# Nanobody substitutions against a bacterial lyase family protein

The target is a bacterial lyase family protein, possibly a single domain of it: SPQISALGQLKAACAQVNKDLGLLDAEKADAIIVAAKEIAANEHDDQFPIDVFQTGSGTSSNMNTNEVIANLALEHLGYAKGRYDVINPNDHVNKSQSTNDAYPSGFRLGLYAQVEALLA

The starting nanobody, numbered sequentially along the chain: QVQLQESGGGLVQPGGSLRLSCAASGSVSNIRMMGWYRQAPGKQREQVATISKYGFTNYADSVKGRFTISRDNAKNTVYLQMNSLKPEDTAVYYCNARTRRSGYGYYYSWGQGTQVTVSS

Modelled complex:
């Protein structure tokens, strides 16, 4: 769906910015990016409940997306699902995306540039 | 369904090298991960090395620096180059593939195993 694809695009952009700023380990960032791009291509729509869809970009949609991405990235890195000590949905996938967290100015500028590139 | 054909096992002296091959056939377009596992007598099967469709690799600590996993995507074949072999590496080595079904979970396919014996 377009909503799932948009979430994937956003998460890929965020992981790329975190990697570029040195806030996320490069190998973990790369695994997260490929996972998010698969989601953006609608390859994993079956992992998203329809009701999360209908509510849009709420907290439940973000948390579910983070968990799907983390487990896909873990799979790519050769780890069992749920090994959140290796790739954590909050600490790694959702890093610097909390509405209440302060972000570095460089992160904000980088994210805007990545989003503009994706929307072009 | 994916079928796996292993080859390359045998008897080798400590310090020697072997190269294992695993050719995948059948529904190979859905393979997300391939890898090598091993089982010594009286022990549980353990993950040795994995490689994702995107080239991410993982190695057990006991083989890092000695074993290298690689993949030839055109041939759907995965290789395990085993250098500096030790008696502790003696085991049956199994190839594994993880495939994703459309709209459903994952299939795991196993080869029949190939014996590697490291003995002076």
């Amino acid at each position: 769906s377009p909503q799932i694809s948009a979430l994937g695009q956003l998460k890929a952009a965020c992981a790329q910015v975190n990697k570029d700023l040195g806030l996320l380990d490069a190998e973990k960032a790369d695994a997260i990016i490929v996972a998010a791009k698969e989601i953006a291509a609608n390859e994993h729509d079956d992992q998203f409940p329809i009701d999360v869809f209908q509510t849009g970009s709420g907290t439940s949609s973000n948390m579910n997306t983070n968990e799907v991405i983390a487990n896909l990235a873990l799979e790519h890195l050769g780890y069992a699902k749920g090994r959140y000590d290796v790739i954590n949905p909050n600490d790694h996938v959702n890093k610097s995306q909390s509405t209440n967290d302060a972000y570095p100015s460089g992160f904000r500028l980088g994210l805007y540039a990545q989003v503009e590139a994706l929307l072009a | 369904q994916v079928q796996l054909q292993e080859s390359g096992g045998g008897l080798v002296q400590p310090g020697g090298s072997l190269r294992l091959s695993c050719a995948a056939s059948g529904s190979v377009s859905n393979i997300r991960m391939m890898g090598w596992y091993r089982q010594a007598p009286g022990k549980q099967r353990e993950q040795v090395a994995t490689i994702s469709k995107y080239g991410f690799t993982n190695y057990a600590d006991s083989v890092k620096g000695r074993f290298t996993i690689s993949r030839d995507n055109a041939k759907n074949t995965v290789y395990l180059q085993m250098n500096s072999l030790k008696p502790e590496d003696t085991a049956v080595y199994y190839c594994n593939a993880r495939t994703r079904r459309s709209g459903y979970g994952y299939y795991y396919s196993w080869g029949q195993g190939t014996q590697v014996t490291v003995s002076s």

All structures and changes in binding described here are computed predictions, not measurements.

## 1. G105D

Gly105, in the binder's CDR3, has no steady contact with the target. With aspartate in its place, predicted binding is essentially unchanged. Asp105 finds no partner either, which probably explains the indifference, although the neighbouring binder residue Tyr104 now touches target Gln47. The starting design remains the parent, meaning the best design so far and the basis of the next mutant.

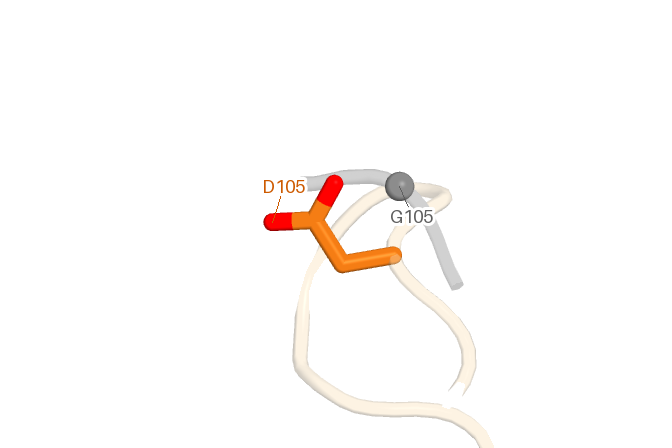
G105D, with no target residue near enough to draw; close-ups show the old side chain in gray, the new in orange and target residues in blue. Here and below, any dashes link polar atoms that lie close in one sampled model; the text counts only contacts that most of the models share.

## 2. Y54F

Binder Tyr54, in CDR2, lies against target Val34, Glu38 and His76 and hydrogen-bonds to Glu38. Phenylalanine is predicted to diminish binding, and the mutant has no reliable docked position. The substitution removes only the hydroxyl, suggesting that a ring needs this polar tip beside the target's carboxylate. Tyr54 stays.

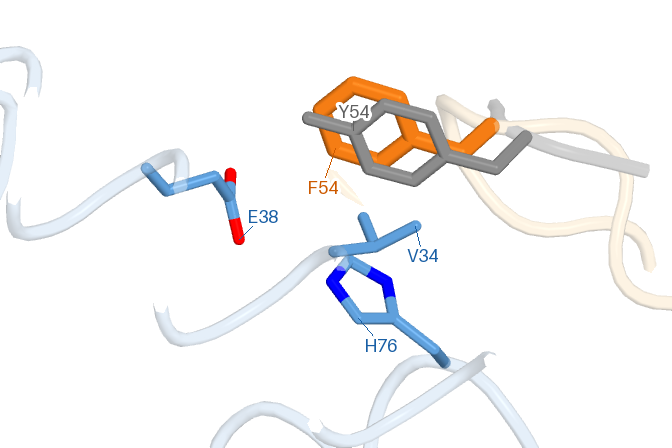
Y54F with target Val34, Glu38 and His76.

## 3. Y54H

Histidine now replaces the same tyrosine, with its contacts to target Val34, Glu38 and His76. This substitution is also predicted to diminish binding, and the complex becomes uncertain. Histidine can donate a hydrogen bond, but it is shorter and may be unable to reach the acid while covering the valine. The parent is kept.

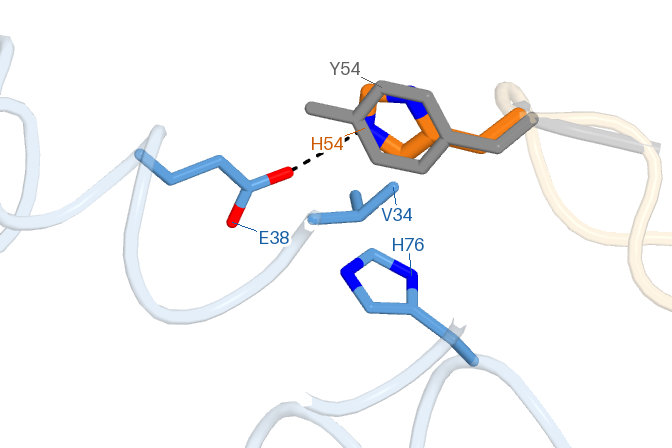
Y54H beside target Val34, Glu38 and His76.

## 4. R32Y

In CDR1, binder Arg32 forms salt bridges with target Glu38 and Glu75. Changing it to tyrosine is predicted to diminish binding, leaving no dependable model of the complex. A neutral ring cannot balance these acids, so the lost positive charge is the likely cause. Arg32 is retained.

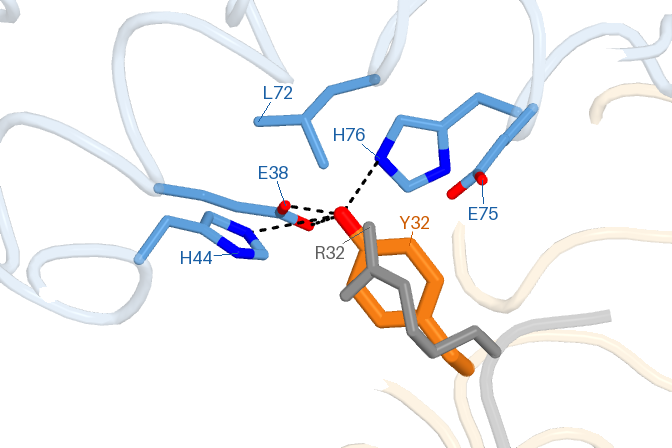
R32Y among target Glu38, His44, Leu72, Glu75 and His76.

## 5. M33L

Binder Met33, also in CDR1, rests against target His76. Leucine here is predicted to boost binding. Leu33 touches target Gly78 instead, and binder Phe56 loses its contact with target Glu27. A shorter, branched hydrophobic side chain may fit better where the target helix gives way to a loop, though the contacts alone do not establish this. The mutant becomes the parent.

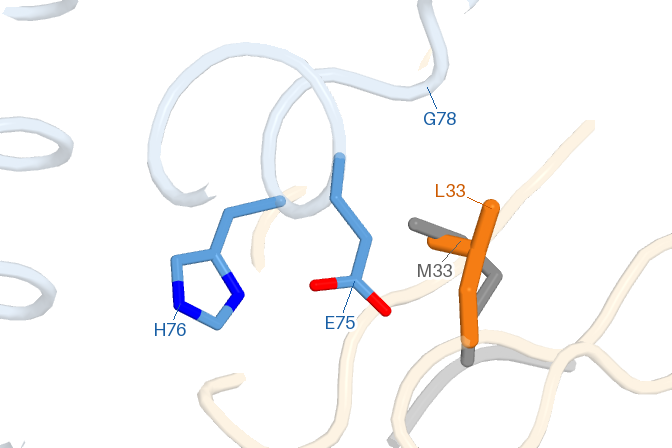
M33L near target Glu75, His76 and Gly78.

## 6. F56Y

Binder Phe56, in CDR2, covers target Asp30, Ala31, Val34, His76 and Leu77. Adding a hydroxyl to make tyrosine is predicted to diminish binding. The nanobody shifts: Tyr56 keeps His76 and Leu77 and reaches Glu27, but leaves Asp30, Ala31 and Val34. New hydrogen bonds to the target backbone form, while binder Tyr54 and Tyr106 lose packing against target Glu38 and Glu75, respectively. This largely nonpolar patch probably has little room for the hydroxyl, and the substitution is dropped.

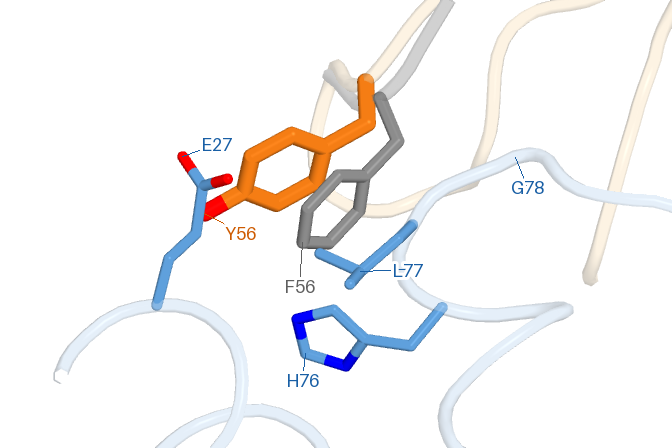
F56Y with target Glu27, His76, Leu77 and Gly78, the old binder superimposed on the new pose.

## 7. S52N

Binder Ser52 sits in CDR2 against target His76. Asparagine is predicted to diminish binding sharply, and the nanobody can no longer be placed with confidence. Both residues are polar, so size is the likelier problem: the amide may crowd a space that just accommodates serine. The parent stands.

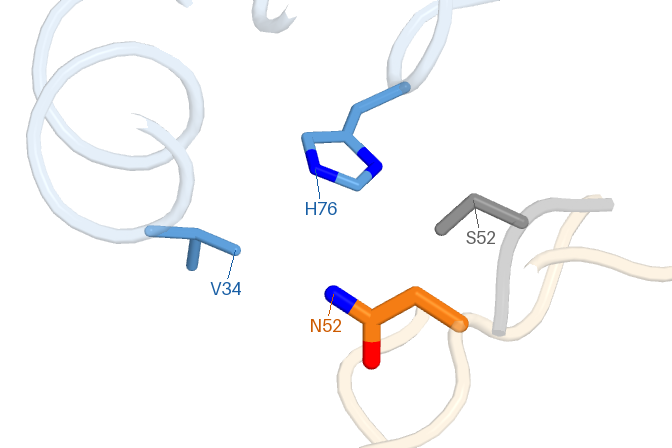
S52N with target Val34 and His76.

## 8. Y104L

In the parent, Tyr104 of CDR3 touches target Gln47. Exchanging the ring for leucine is predicted to boost binding. Leu104 keeps that contact, and binder Asn58 gains one with target Tyr79. The smaller side chain may let the loop settle more easily, but the contacts say little about why. Y104L is carried forward.

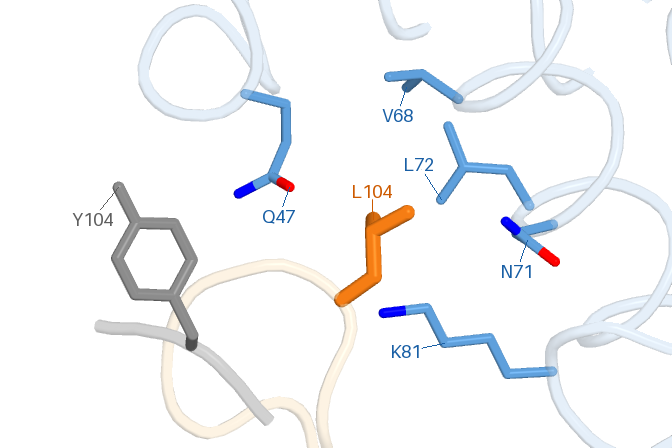
Y104L with target Gln47, Val68, Asn71, Leu72 and Lys81, the old binder superimposed on the new pose.

## 9. K53Y, Y54Q and F56L

These substitutions all lie in CDR2. Binder Lys53 only grazes target Glu38, Tyr54 meets Val34, Glu38 and His76, and Phe56 spans Asp30, Ala31, Val34, His76 and Leu77. Together the changes are predicted to diminish binding greatly.

Tyr53 and Gln54 both touch His76 and hydrogen-bond to Glu38, and binder Lys64 gains a salt bridge with target Glu27. Leu56, however, loses Val34 and His76. New polar contacts may be poor compensation for thinner hydrophobic coverage, although no single substitution can be blamed. None is kept.

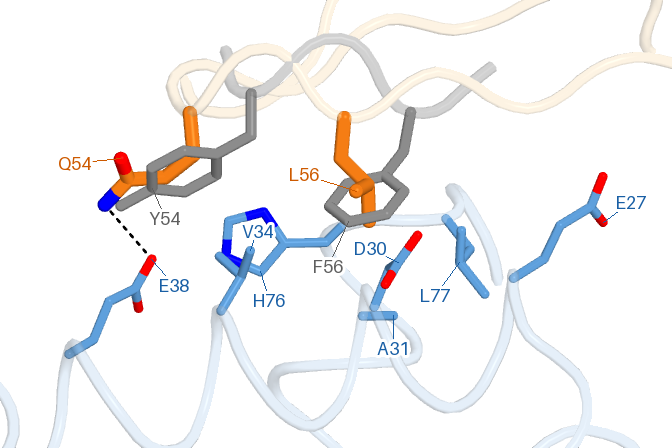
F56L and Y54Q with target Glu27, Asp30, Ala31, Val34, Glu38, His76 and Leu77.

## 10. R98Y

Binder Arg98, in CDR3, hydrogen-bonds to the backbone of target Gly78 and Tyr79. Tyrosine is predicted to diminish binding severely, and no convincing complex emerges. Arginine's flexible chain and guanidinium group suit exposed backbone carbonyls, an arrangement that a rigid phenol probably cannot copy. Arg98 remains.

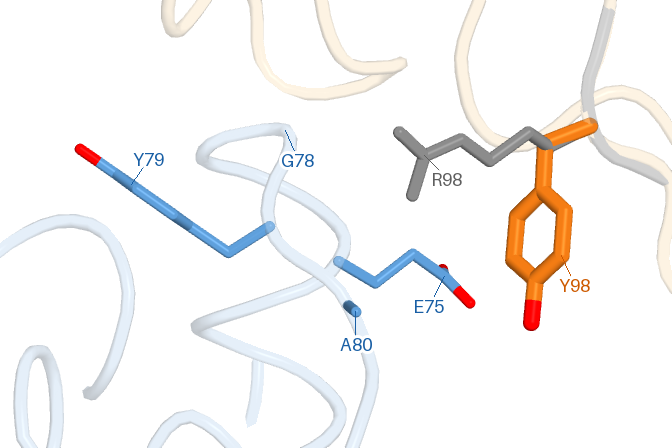
R98Y with target Glu75, Gly78, Tyr79 and Ala80, the mutant overlaid on the parent's pose.

## 11. F56I, R101L and Y108H

Binder Phe56 covers its patch around target Val34 and Leu77, whereas Arg101 and Tyr108 in CDR3 have no steady target contact. The combination is predicted to boost binding.

Ile56 preserves all the phenylalanine's contacts, so the patch evidently does not require a ring. Leu101 and His108 stay out of the interface. Binder Ser52 gains a hydrogen bond to target His76, and binder Tyr54 moves its hydrogen bond from target Glu38 to Glu43. A better-seated CDR2 is plausible, but the credit belongs to the set, which forms the new parent.

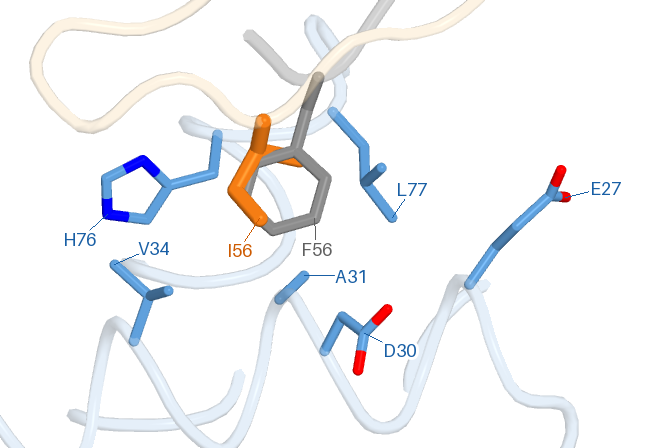
F56I with target Glu27, Asp30, Ala31, Val34, His76 and Leu77.

## 12. R32K, I56Y, T57S and L104H

In the parent, Arg32 bridges target Glu38 and Glu75, Ile56 covers the Val34 patch, Thr57 brushes Leu77, and Leu104 touches Gln47 and Leu72. This mutant is predicted to diminish binding markedly and has no trustworthy pose. Tyrosine at 56 was already unfavorable alone. Lysine keeps the charge at 32 but may bridge less well, and histidine makes 104 more polar. These effects cannot be separated, and the parent is retained.

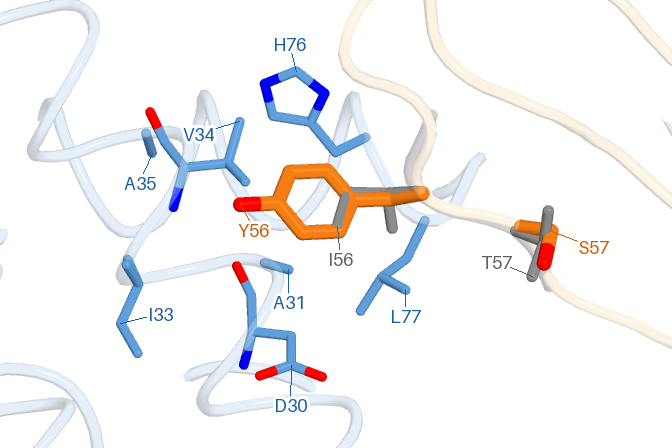
I56Y and T57S with target Asp30, Ala31, Ile33, Val34, Ala35, His76 and Leu77, the mutant overlaid on the parent's pose.

## 13. G105D

Binder Gly105 still lacks a steady contact, and aspartate is tried in the current parent. Predicted binding stays about level. This time Asp105 forms a salt bridge with target Lys81, but an exposed ion pair may barely repay the cost of displacing water. The parent does not change.

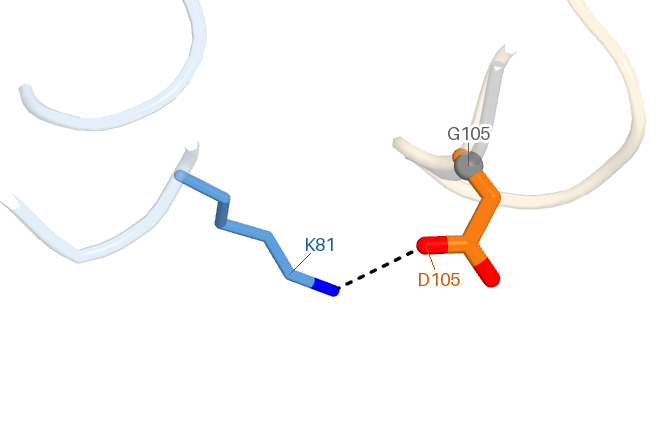
G105D with target Lys81.

## 14. L33Q, T50Y, Y54R and R100N

These substitutions span the CDRs. Binder Leu33 touches target Gly78, Thr50 skims Leu77 and Gly78, Tyr54 lies against Val34, Glu38 and His76 while bonding to Glu43, and Arg100 pairs with Glu75. The changes are predicted to diminish binding drastically, leaving the docking unresolved. Lost hydrophobic packing, added bulk at 50 and the missing salt bridge could each contribute. All are discarded.

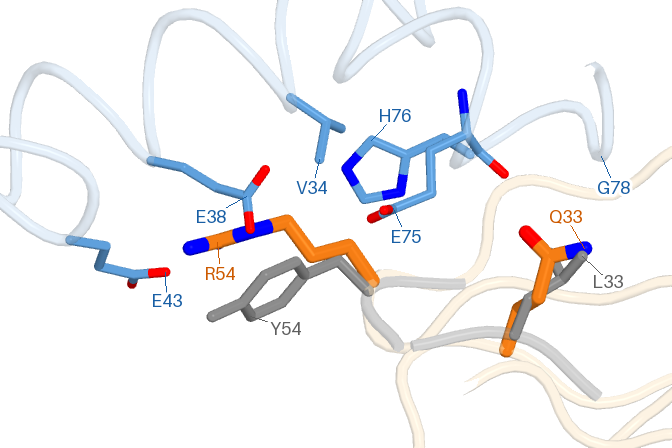
Y54R and L33Q with target Val34, Glu38, Glu43, Glu75, His76 and Gly78, the mutant overlaid on the parent's pose.

## 15. N30R, S102R, G103F and G105D

Binder Asn30 in CDR1, like Ser102 and Gly105 in CDR3, has no steady target contact, and Gly103 only just reaches target Asp46 and Gln47. Jointly, the substitutions are predicted to boost binding.

Phe103 lies against target His44, Gln47, Val68 and Leu72, while binder Leu104 trades target Gln47 for Asn71. Arg30, Arg102 and Asp105 find no steady partners. Burying a ring where glycine offered no side chain is the likeliest explanation, although G103F is not tested alone and the added arginines might complement the acidic surface from a distance. The whole set passes into the parent.

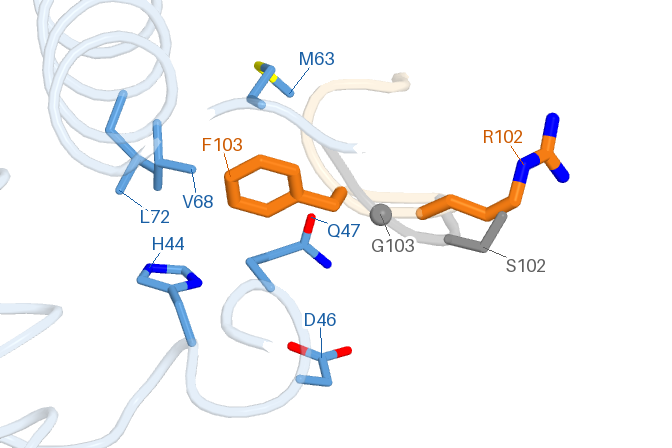
G103F and S102R with target His44, Asp46, Gln47, Met63, Val68 and Leu72.

## 16. R98T

Binder Arg98 now rests against target Gly78 and hydrogen-bonds to its backbone. Threonine is predicted to diminish binding steeply, with no credible docked structure. It is probably too short to reach the loop. Taken with R98Y, this suggests that the position needs arginine's combination of reach and hydrogen-bond donors, so Arg98 is kept.

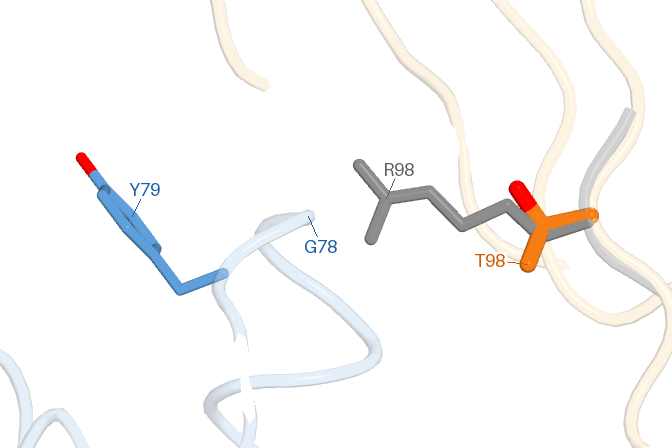
R98T with target Gly78 and Tyr79, the mutant overlaid on the parent's pose.

## 17. Y106H

Binder Tyr106, in CDR3, both leans on target Glu75 and hydrogen-bonds to it. Histidine is predicted to diminish binding. His106 maintains both interactions, and some contacts form elsewhere, but binder Phe103 loses target His44 and Gln47, and binder Ile56 loses target Ala31. The larger tyrosine may help hold the surrounding interface in place, and it stays.

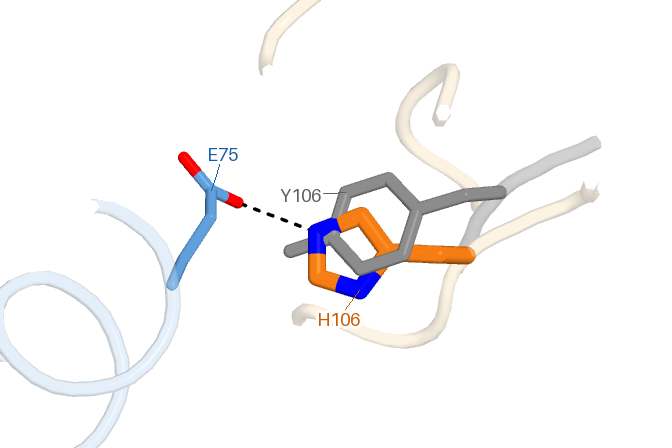
Y106H with target Glu75.

## What this target wants from a binder

The best design overall comes from mutant 15 and carries N30R, M33L, F56I, R101L, S102R, G103F, Y104L, G105D and Y108H. Its interface is modelled with confidence, and it is predicted to bind far better than the starting nanobody.

Its sequence is: QVQLQESGGGLVQPGGSLRLSCAASGSVSRIRLMGWYRQAPGKQREQVATISKYGITNYADSVKGRFTISRDNAKNTVYLQMNSLKPEDTAVYYCNARTRLRFLDYYHSWGQGTQVTVSS

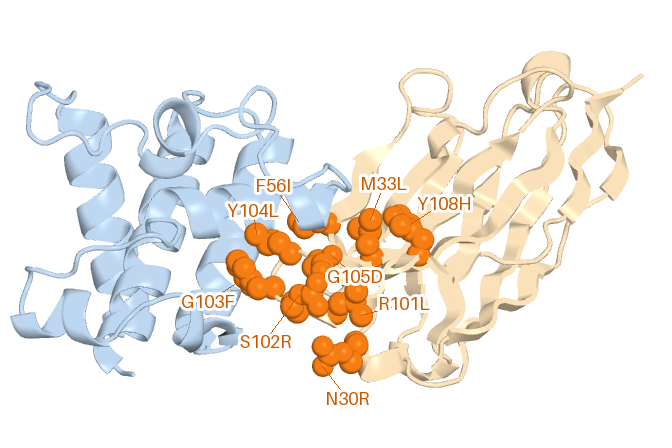
The final complex, with the target in pale blue, the binder in pale orange and side chains that differ from the start as orange spheres.

The predictions favor positive charge and hydrogen-bond donors facing the target's acids. Binder Arg32 bridges target Glu38 and Glu75, while Arg100 and Tyr106 also engage Glu75. Binder Tyr54 covers target Val34 and His76 and bonds to Glu43. At the target loop, binder Arg98 bonds to the Gly78 backbone, with Asn58 holding the adjacent Leu77 backbone.

They also favor well-fitted hydrophobic side chains. Binder Ile56 covers target Ala31, Val34, His76 and Leu77. Binder Phe103 and Leu104 share target Leu72, the former extending to His44 and Val68 and the latter to Met63, Asn71 and Lys81. Leucine is preferred to methionine at binder position 33, and a small serine suits position 52 beside target His76.

The predictions argue against replacing Arg32, Tyr54, Arg98 or Tyr106, enlarging Ser52, or putting tyrosine at 56. An extra salt bridge from position 105 brings no evident gain, and new polar contacts appear to be a poor trade when they come at the expense of existing packing.